An arginine projects from a helix at this site, offering a partner both a charged tip and a long, greasy stem. It belongs to the target, an Fe/B12 periplasmic-binding domain-containing protein, which is paired here with a 71-residue minibinder. Every structure and outcome below is a computed prediction, and no binding has been measured.

Target sequence: MSFLNDLFIGLDATKRDDLQERLDIVEHKIKFMDKMPVALLDVNNNPSYLLTEEIALAGGMIESDVMNAAFIIYYQPGKMLTDLMREVPSVLDSDWQAVKNNRIILLNDDVNRERSAENAVSLIEDMAEMLHPGSFIFGHEGDKWIRFGA

Starting binder: MLSDVRNMSYDELKEVALELIDELKADDDVSDEFKEEIKEYKDHLEKNPSTNDPIEHMFLVRFVEYLLKRR

In silico complex, binder last:
């Protein structure tokens, strides 16, 4: 039973159908693409698995070895984008492929955000945009997340 | 103006960032939580020396762009 099925319980049919359609659009666009290896890291470069299912639905795959990651997403509970922008530069390594390729993403934490079906689908959409540059635009880049790339 | 941010030196960006932080901290429409976040960044900038590191430069560019988007 997926975590999304649990979040969809209790939604009215119109809302559930809307959210499912948004997910189906993402899946349809990415389903024949290779999974993108993603390192999800805290500000000490420790791997995190908090968003494993969201990353998977967005076309990524958690990669525990940062040297093998195509993308790095910095995310840590309690850390806002401004915290990440301050703390991350000193922990990056120029030998990492994601650094060389400008595939570094900072993801805002909203510690007061309710875990809702809408917020989960919105995050999956944003992650699909993060991992597939030029394929999606959901309007949250620069607000909920920031890419460092050419 | 925003396109000019990417061409600024680290020292120019630091001055712009400090000015923007001061403006936002004085803005009654900005939340207290956001004011505290950017105050921490100000403290960081003031405590740390200027640098030639391209990574530090890139992050400071993005921070200035982030602040400009809020005001």
């Amino acid at each position: 039973m997926s975590f999304l099925n649990d979040l969809f319980i209790g939604l009215d049919a119109t809302k559930r159908d809307d959210l499912q359609e948004r997910l189906d659009i993402v899946e349809h666009k990415i389903k024949f693409m290779d999974k993108m290896p993603v390192a999800l890291l805290d500000v000490n470069n420790n791997p995190s698995y908090l968003l494993t299912e969201e990353i998977a639905l967005a076309g990524g795959m958690i990669e525990s070895d940062v040297m093998n990651a195509a993308f790095i997403i910095y995310y840590q509970p309690g850390k806002m984008l401004t915290d990440l922008m301050r703390e991350v530069p000193s922990v990056l390594d120029s030998d990492w492929q994601a650094v060389k390729n400008n595939r570094i993403i900072l993801l805002n934490d909203d510690v007061n955000r309710e875990r809702s079906a809408e917020n989960a689908v919105s995050l999956i959409e944003d992650m699909a945009e993060m991992l597939h540059p030029g394929s999606f635009i959901f309007g949250h880049e620069g607000d909920k997340w920031i890419r460092f790339g050419a | 103006m925003l396109s000019d941010v990417r061409n600024m030196s680290y020292d120019e960006l630091k001055e712009v960032a400090l000015e923007l932080i001061d403006e936002l901290k004085a803005d009654d429409d900005v939340s207290d939580e956001f004011k505290e976040e950017i105050k921490e960044y100000k403290d960081h900038l003031e405590k740390n020396p200027s640098t030639n590191d391209p990574i530090e430069h890139m992050f400071l560019v993005r921070f200035v762009e982030y602040l400009l988007k809020r005001r």

That arginine is the target's Arg86. The binder's second helix meets it with Glu40, Tyr41 and His44, while the third helix lays Phe59 against a hydrophobic patch around the target's Met85, Pro89 and Phe148. All swaps are in the binder. Each design is built from and compared with the reference, the best design so far, initially the starting binder.

The first design changes glutamate 56, arginine 62 and arginine 70 to leucine, and tyrosine 66 to glutamate. It is expected to reduce affinity sharply, and no reliable complex emerges. Leucines cannot reproduce Arg62's hydrogen bonds to the target backbone at Arg147 and Gly149, or Arg70's salt bridge to the target's Asp143. Glutamate also seems ill suited to Tyr66's largely nonpolar surroundings.

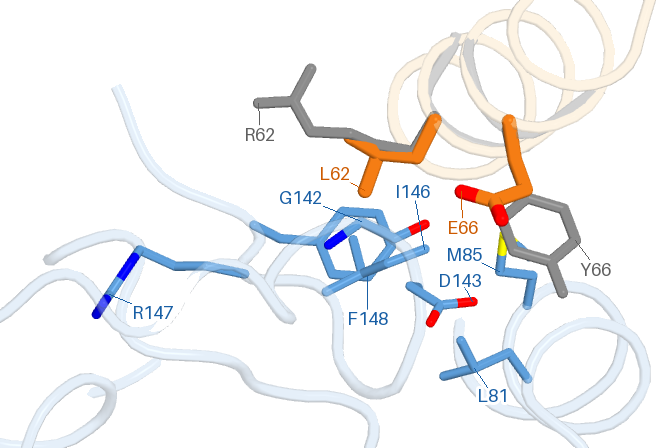
Arginine 62 to leucine and tyrosine 66 to glutamate, laid onto the earlier pose near the target's Met85 and Phe148, with old side chains gray, new ones orange and target residues blue. These views use one predicted model apiece and draw its polar contacts as dashes; the discussion ignores those that don't recur across predictions.

With glutamate 37 to glycine, glutamate 40 to glutamine and phenylalanine 63 to tyrosine, a large drop in affinity is expected. The binder's placement becomes uncertain. Glycine cannot supply Glu37's hydrogen bond to the target's Thr82, glutamine has no charge to pair with Arg86, and tyrosine brings a hydroxyl that may be awkward beside the target's Met85.

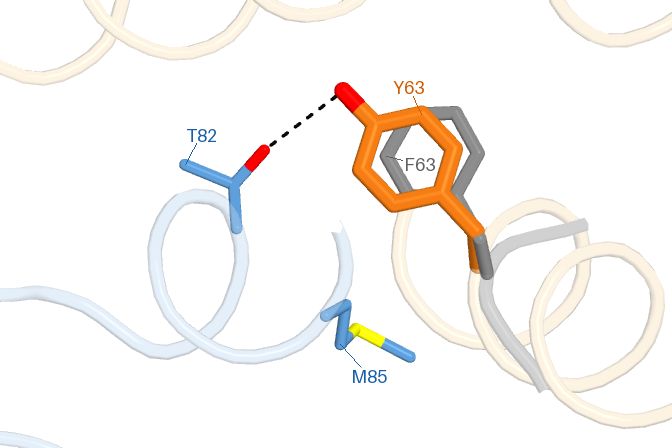
Phenylalanine 63 to tyrosine, with the target's Thr82 and Met85.

Next come leucine 18 to isoleucine, glutamate 40 to lysine, tyrosine 41 to glutamine and histidine 44 to phenylalanine. Expected affinity falls steeply, with no dependable pose. Leu18 has no lasting target contact, but the others all meet the target's Arg86. Lysine would turn attraction into repulsion there, and glutamine gives up a broad packing ring.

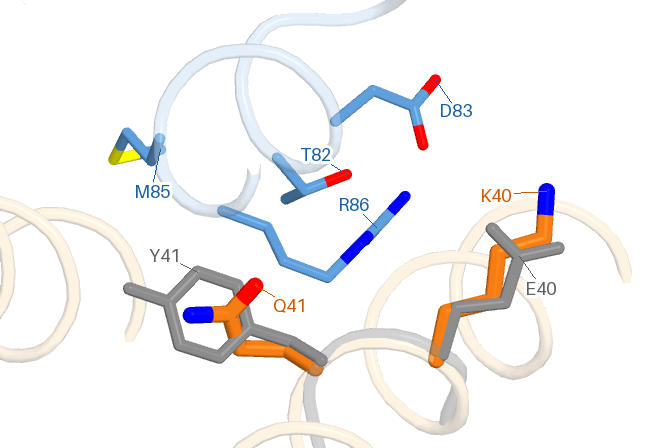
Tyrosine 41 to glutamine and glutamate 40 to lysine, near the target's Asp83, Met85 and Arg86.

Phenylalanine 34 to aspartate, glutamate 37 to arginine, methionine 58 to leucine and phenylalanine 59 to leucine are together expected to reduce affinity greatly. The model finds no convincing fit. In the reference, Phe59 lies against the target's Met85, Val88, Pro89, Leu92, Leu106 and Phe148. Leucine may be too small for that patch, though the other swaps could contribute.

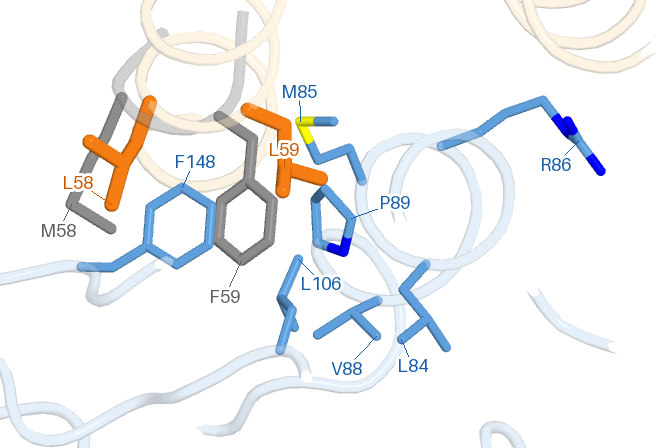
Phenylalanine 59 and methionine 58 to leucine, laid onto the earlier pose near the target's Met85, Pro89 and Phe148.

Changing glutamate 40 to aspartate, glutamate 56 to asparagine and tyrosine 66 to aspartate is expected to cost much affinity. The resulting arrangement is too doubtful to interpret. A shorter acid at 40 may struggle to reach the target's Arg86, while Asp66 puts a charge where a ring covered the target's Leu81, Thr82 and Met85.

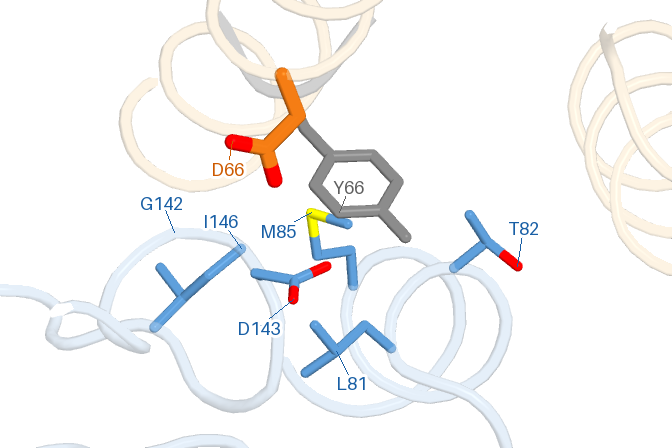
Tyrosine 66 to aspartate, laid onto the earlier pose near the target's Leu81, Thr82 and Met85.

For tyrosine 41 to valine, glutamate 56 to lysine and arginine 70 to glutamate, the expectation is much lower affinity. No trustworthy pose is found. Valine probably cannot span the target's Met85 and Arg86 as tyrosine does, and Glu70 would set like charges together at the target's Asp143.

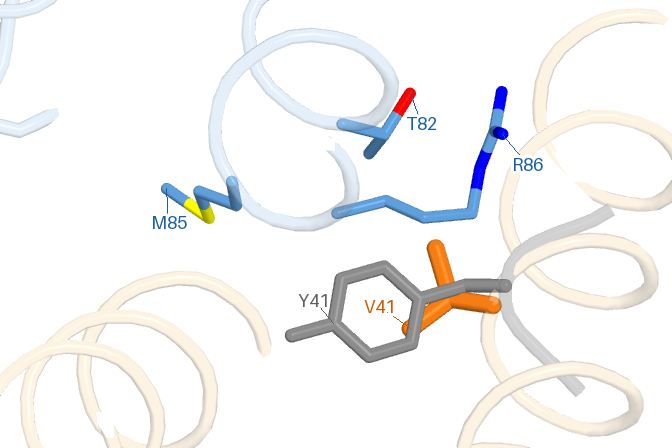
Tyrosine 41 to valine, with the target's Thr82, Met85 and Arg86.

Glutamate 37 to glutamine, glutamate 56 to lysine and valine 61 to threonine are expected to enhance affinity. Gln37 preserves the packing against the target's Met80 and the hydrogen bond to Thr82. Lys56 only grazes the target's Pro89, where glutamate rested against it, and position 61 stays out of the interface. The contacts do not explain the gain, although shedding negative charge near the target's Asp83 might help. All three swaps enter the reference.

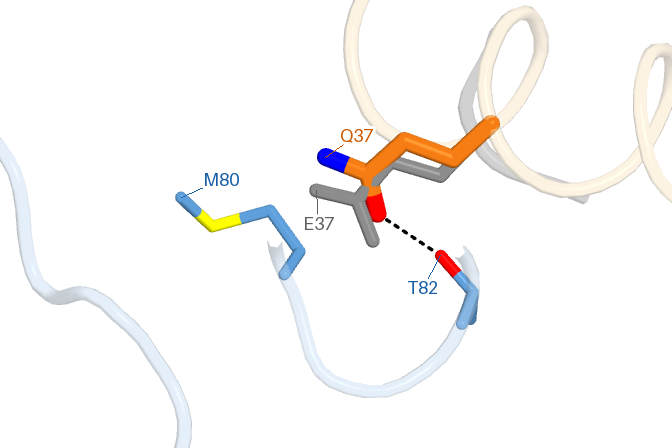
Glutamate 37 to glutamine, with the target's Met80 and Thr82.

From this reference, lysine 56 to arginine, methionine 58 to glutamate and phenylalanine 63 to tyrosine are expected to reduce affinity heavily. Position 56 remains marginal, and Tyr63 touches the target's Thr82 as well as Met85. Glu58 keeps the target's Gly149 but loses Phe148, suggesting that this aromatic ring prefers methionine's nonpolar chain.

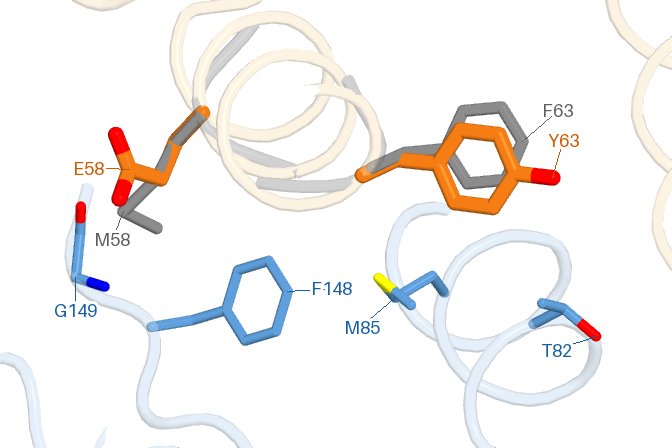
Methionine 58 to glutamate and phenylalanine 63 to tyrosine, near the target's Met85, Phe148 and Gly149.

A design with histidine 44 to isoleucine, arginine 62 to glutamate, phenylalanine 63 to tyrosine and lysine 69 to serine has far lower expected affinity. Its position on the target is unresolved. Arg62 lies along the target's Ile146 and Phe148 and hydrogen-bonds to the Gly149 backbone. Glutamate is shorter and cannot donate such a bond, which may be part of the cost.

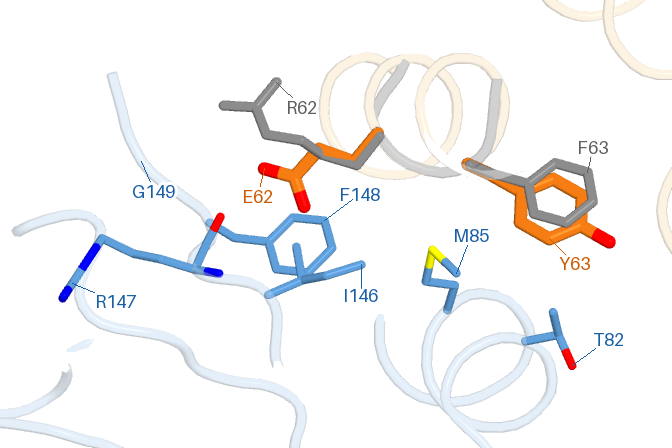
Arginine 62 to glutamate and phenylalanine 63 to tyrosine, laid onto the earlier pose near the target's Met85, Phe148 and Gly149.

Glutamate 40 to serine, isoleucine 55 to glutamine and tyrosine 66 to serine bring a large expected reduction in affinity. The prediction settles on no clear complex. These polar replacements give up the charge facing the target's Arg86 and probably weaken nonpolar packing at Pro89, Leu92 and Met85.

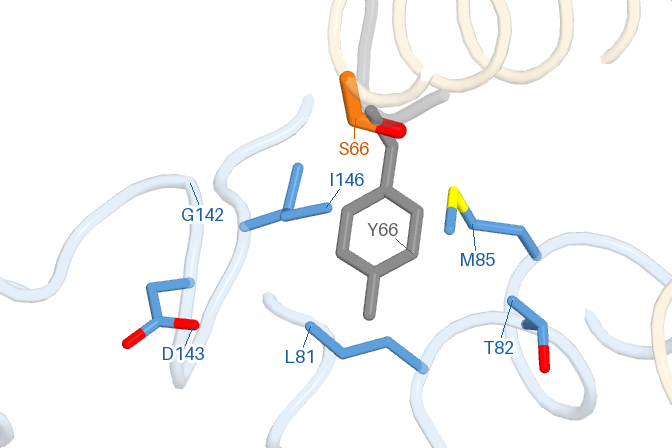
Tyrosine 66 to serine, laid onto the earlier pose near the target's Leu81, Thr82 and Met85.

When glutamate 40 goes to aspartate, phenylalanines 59 and 63 to leucine, and arginine 62 to tyrosine, affinity is expected to fall a long way. Again the docking is unreliable. Both rings against the target's Met85 give way to smaller side chains, and tyrosine may be too rigid to follow arginine's path to the target backbone.

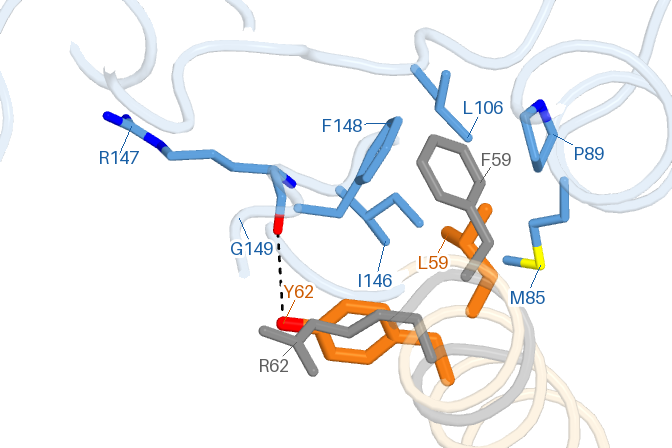
Phenylalanine 59 to leucine and arginine 62 to tyrosine, near the target's Met85, Pro89 and Phe148.

The combination of glutamate 40 to glycine, tyrosine 41 to glutamate, phenylalanine 63 to leucine and lysine 69 to glutamate is expected to reduce affinity severely. Glu41 takes over the salt bridge to the target's Arg86 but leaves Met85, which Leu63 still touches. The binder's Glu33 gains a hydrogen bond to the target's Asn112, while Gln37 loses its bond to Thr82. A relocated salt bridge apparently does not offset the losses.

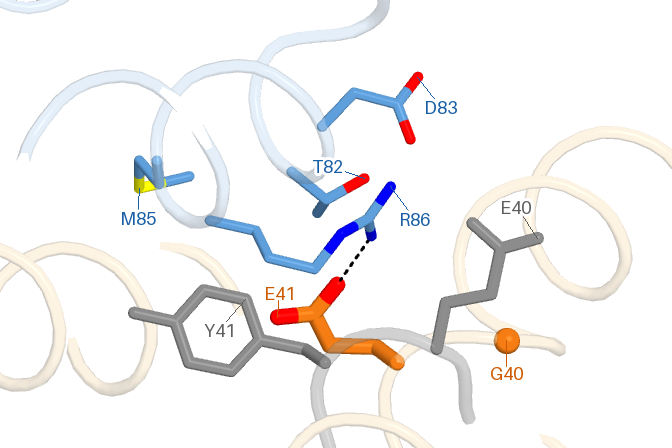
Tyrosine 41 to glutamate and glutamate 40 to glycine, near the target's Asp83, Met85 and Arg86.

Phenylalanine 59 to valine, arginine 62 to methionine, phenylalanine 63 to tryptophan and tyrosine 66 to asparagine leave expected affinity far below the reference. No credible binding mode remains. Valine likely underfills the target's hydrophobic patch and methionine lacks arginine's hydrogen-bonding tip, but so broad a change to the third helix obscures the cause.

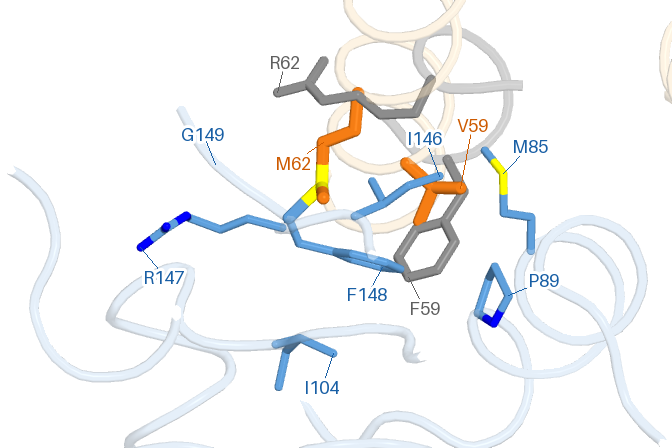
Phenylalanine 59 to valine and arginine 62 to methionine, near the target's Met85, Pro89 and Phe148.

With aspartate 32 to glutamine, glutamine 37 to serine, histidine 44 to phenylalanine and serine 50 to aspartate, enhanced affinity is expected. Ser37 keeps the contacts with the target's Met80 and Thr82 and adds hydrogen bonds to Asp83, including its backbone. The binder's Phe34 now rests on Met80 and Thr82, and its Ile38 on Thr82, as though the smaller residue lets the helix settle closer. Phe44 lies against the target's Arg86 as histidine did, and positions 32 and 50 make no lasting contact. No swap is isolated, and all four join the reference.

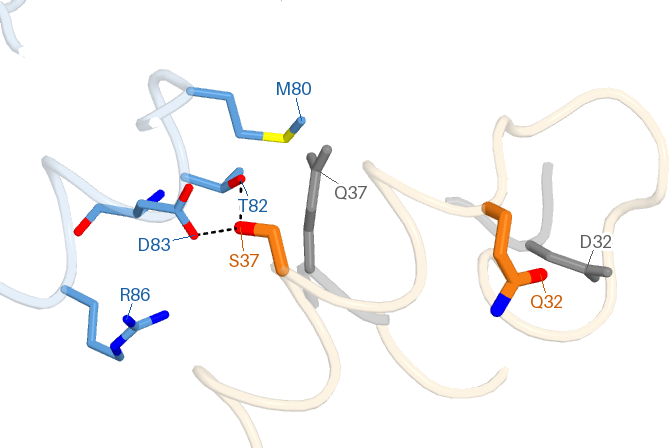
Glutamine 37 to serine and aspartate 32 to glutamine, with the target's Met80, Thr82, Asp83 and Arg86.

Against that reference, phenylalanine 34 to leucine, tyrosine 41 to valine, phenylalanine 44 to tryptophan and lysine 69 to aspartate are expected to reduce affinity greatly. Trp44 still meets the target's Arg86, but Leu34 loses Thr82 and Val41 loses Met85. The binder's Tyr66 also parts from the target's Ile146. Thinner packing is a plausible cause.

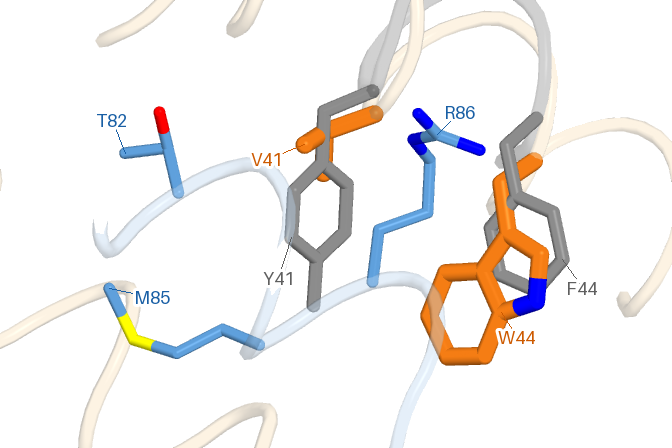
Tyrosine 41 to valine and phenylalanine 44 to tryptophan, near the target's Thr82, Met85 and Arg86.

Tyrosine 41 to glutamine, lysine 56 to threonine and arginine 70 to asparagine carry a steep expected loss of affinity. Gln41 holds the target's Arg86 but not Met85, positions 56 and 70 lose their glancing contacts, and the binder's Tyr66 leaves the target's Ile146. New hydrogen bonds from the binder's Ser37 and Lys69 to the target's Arg86 and Gly142, respectively, seem not to compensate.

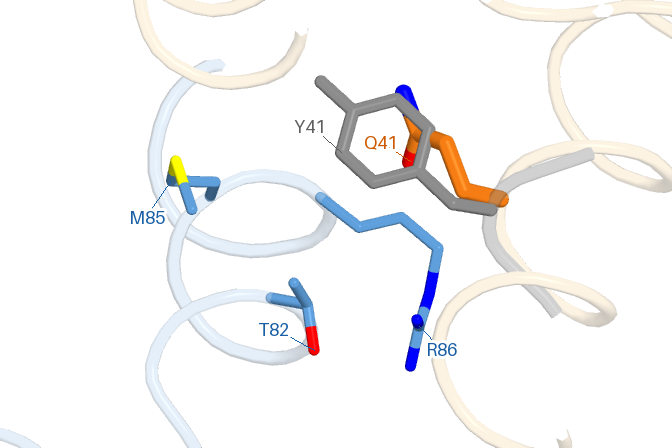
Tyrosine 41 to glutamine, with the target's Thr82, Met85 and Arg86.

Swapping glutamate 33 to phenylalanine, isoleucine 38 to methionine and tyrosine 66 to tryptophan is expected to reduce affinity by a wide margin. Trp66 gains a hydrogen bond to the backbone of the target's Gly142 but loses Leu81, and Phe33 loses the target's Val111. The binder's Phe34 and Ser37 both leave the target's Met80, so the bulkier residues may unseat the second helix.

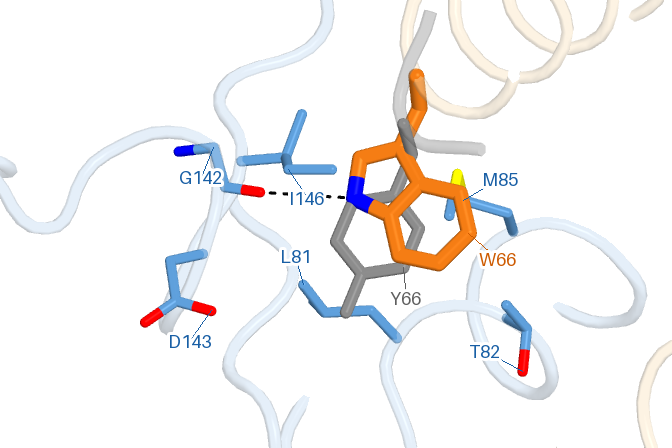
Tyrosine 66 to tryptophan, near the target's Leu81, Met85, Gly142 and Ile146.

Glutamate 33 to aspartate, serine 37 to glutamine, tyrosine 41 to phenylalanine and lysine 69 to alanine give much lower expected affinity. Phe41 retains tyrosine's contacts, but Asp33 no longer reaches the target's Met80 or Val111. Gln37 lacks the bonds to the target's Asp83, and the packing gained by the binder's Phe34 and Ile38 disappears. This supports, without proving, the value of a small residue at 37.

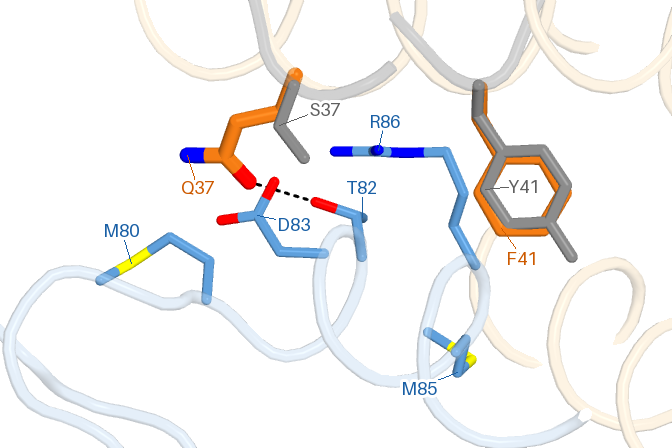
Serine 37 to glutamine and tyrosine 41 to phenylalanine, near the target's Met80, Thr82, Asp83 and Arg86.

The best design overall is the reference carrying Gln32, Ser37, Phe44, Asp50, Lys56 and Thr61. Its interface is modelled with confidence, and its expected affinity is far above that of the starting binder.

Final binder: MLSDVRNMSYDELKEVALELIDELKADDDVSQEFKESIKEYKDFLEKNPDTNDPIKHMFLTRFVEYLLKRR

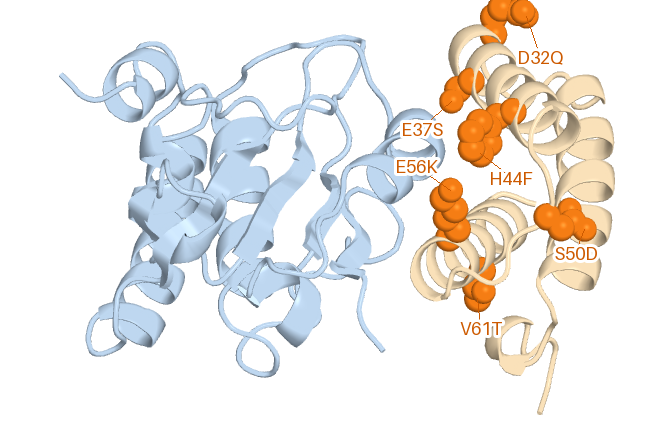
The whole final complex, with the target pale blue, the binder pale orange and side chains that differ from the start as orange spheres.

For this target, the predictions favor broad nonpolar packing edged by well-placed polar groups, though grouped swaps make each preference an inference. On the binder's third helix, Phe59 covers the hydrophobic patch, flanked by Ile55 at the target's Pro89 and Met58 at Phe148. Phe63 and Tyr66 supply rings against the target's Thr82 and Met85, and Arg62 provides a long donor to the target backbone around Arg147.

On the second helix, they favor small, hydrogen-bonding Ser37 at the target's Thr82 and Asp83, with Glu33, Phe34 and Ile38 packed around it. The target's Arg86 is met by an acid at 40 and rings at 41 and 44, with Tyr41 also reaching Met85. The predictions argue against shrinking the rings at 41, 59 and 66, putting acids on the nonpolar surfaces, adding bulk around position 37, or trading established packing for an extra hydrogen bond.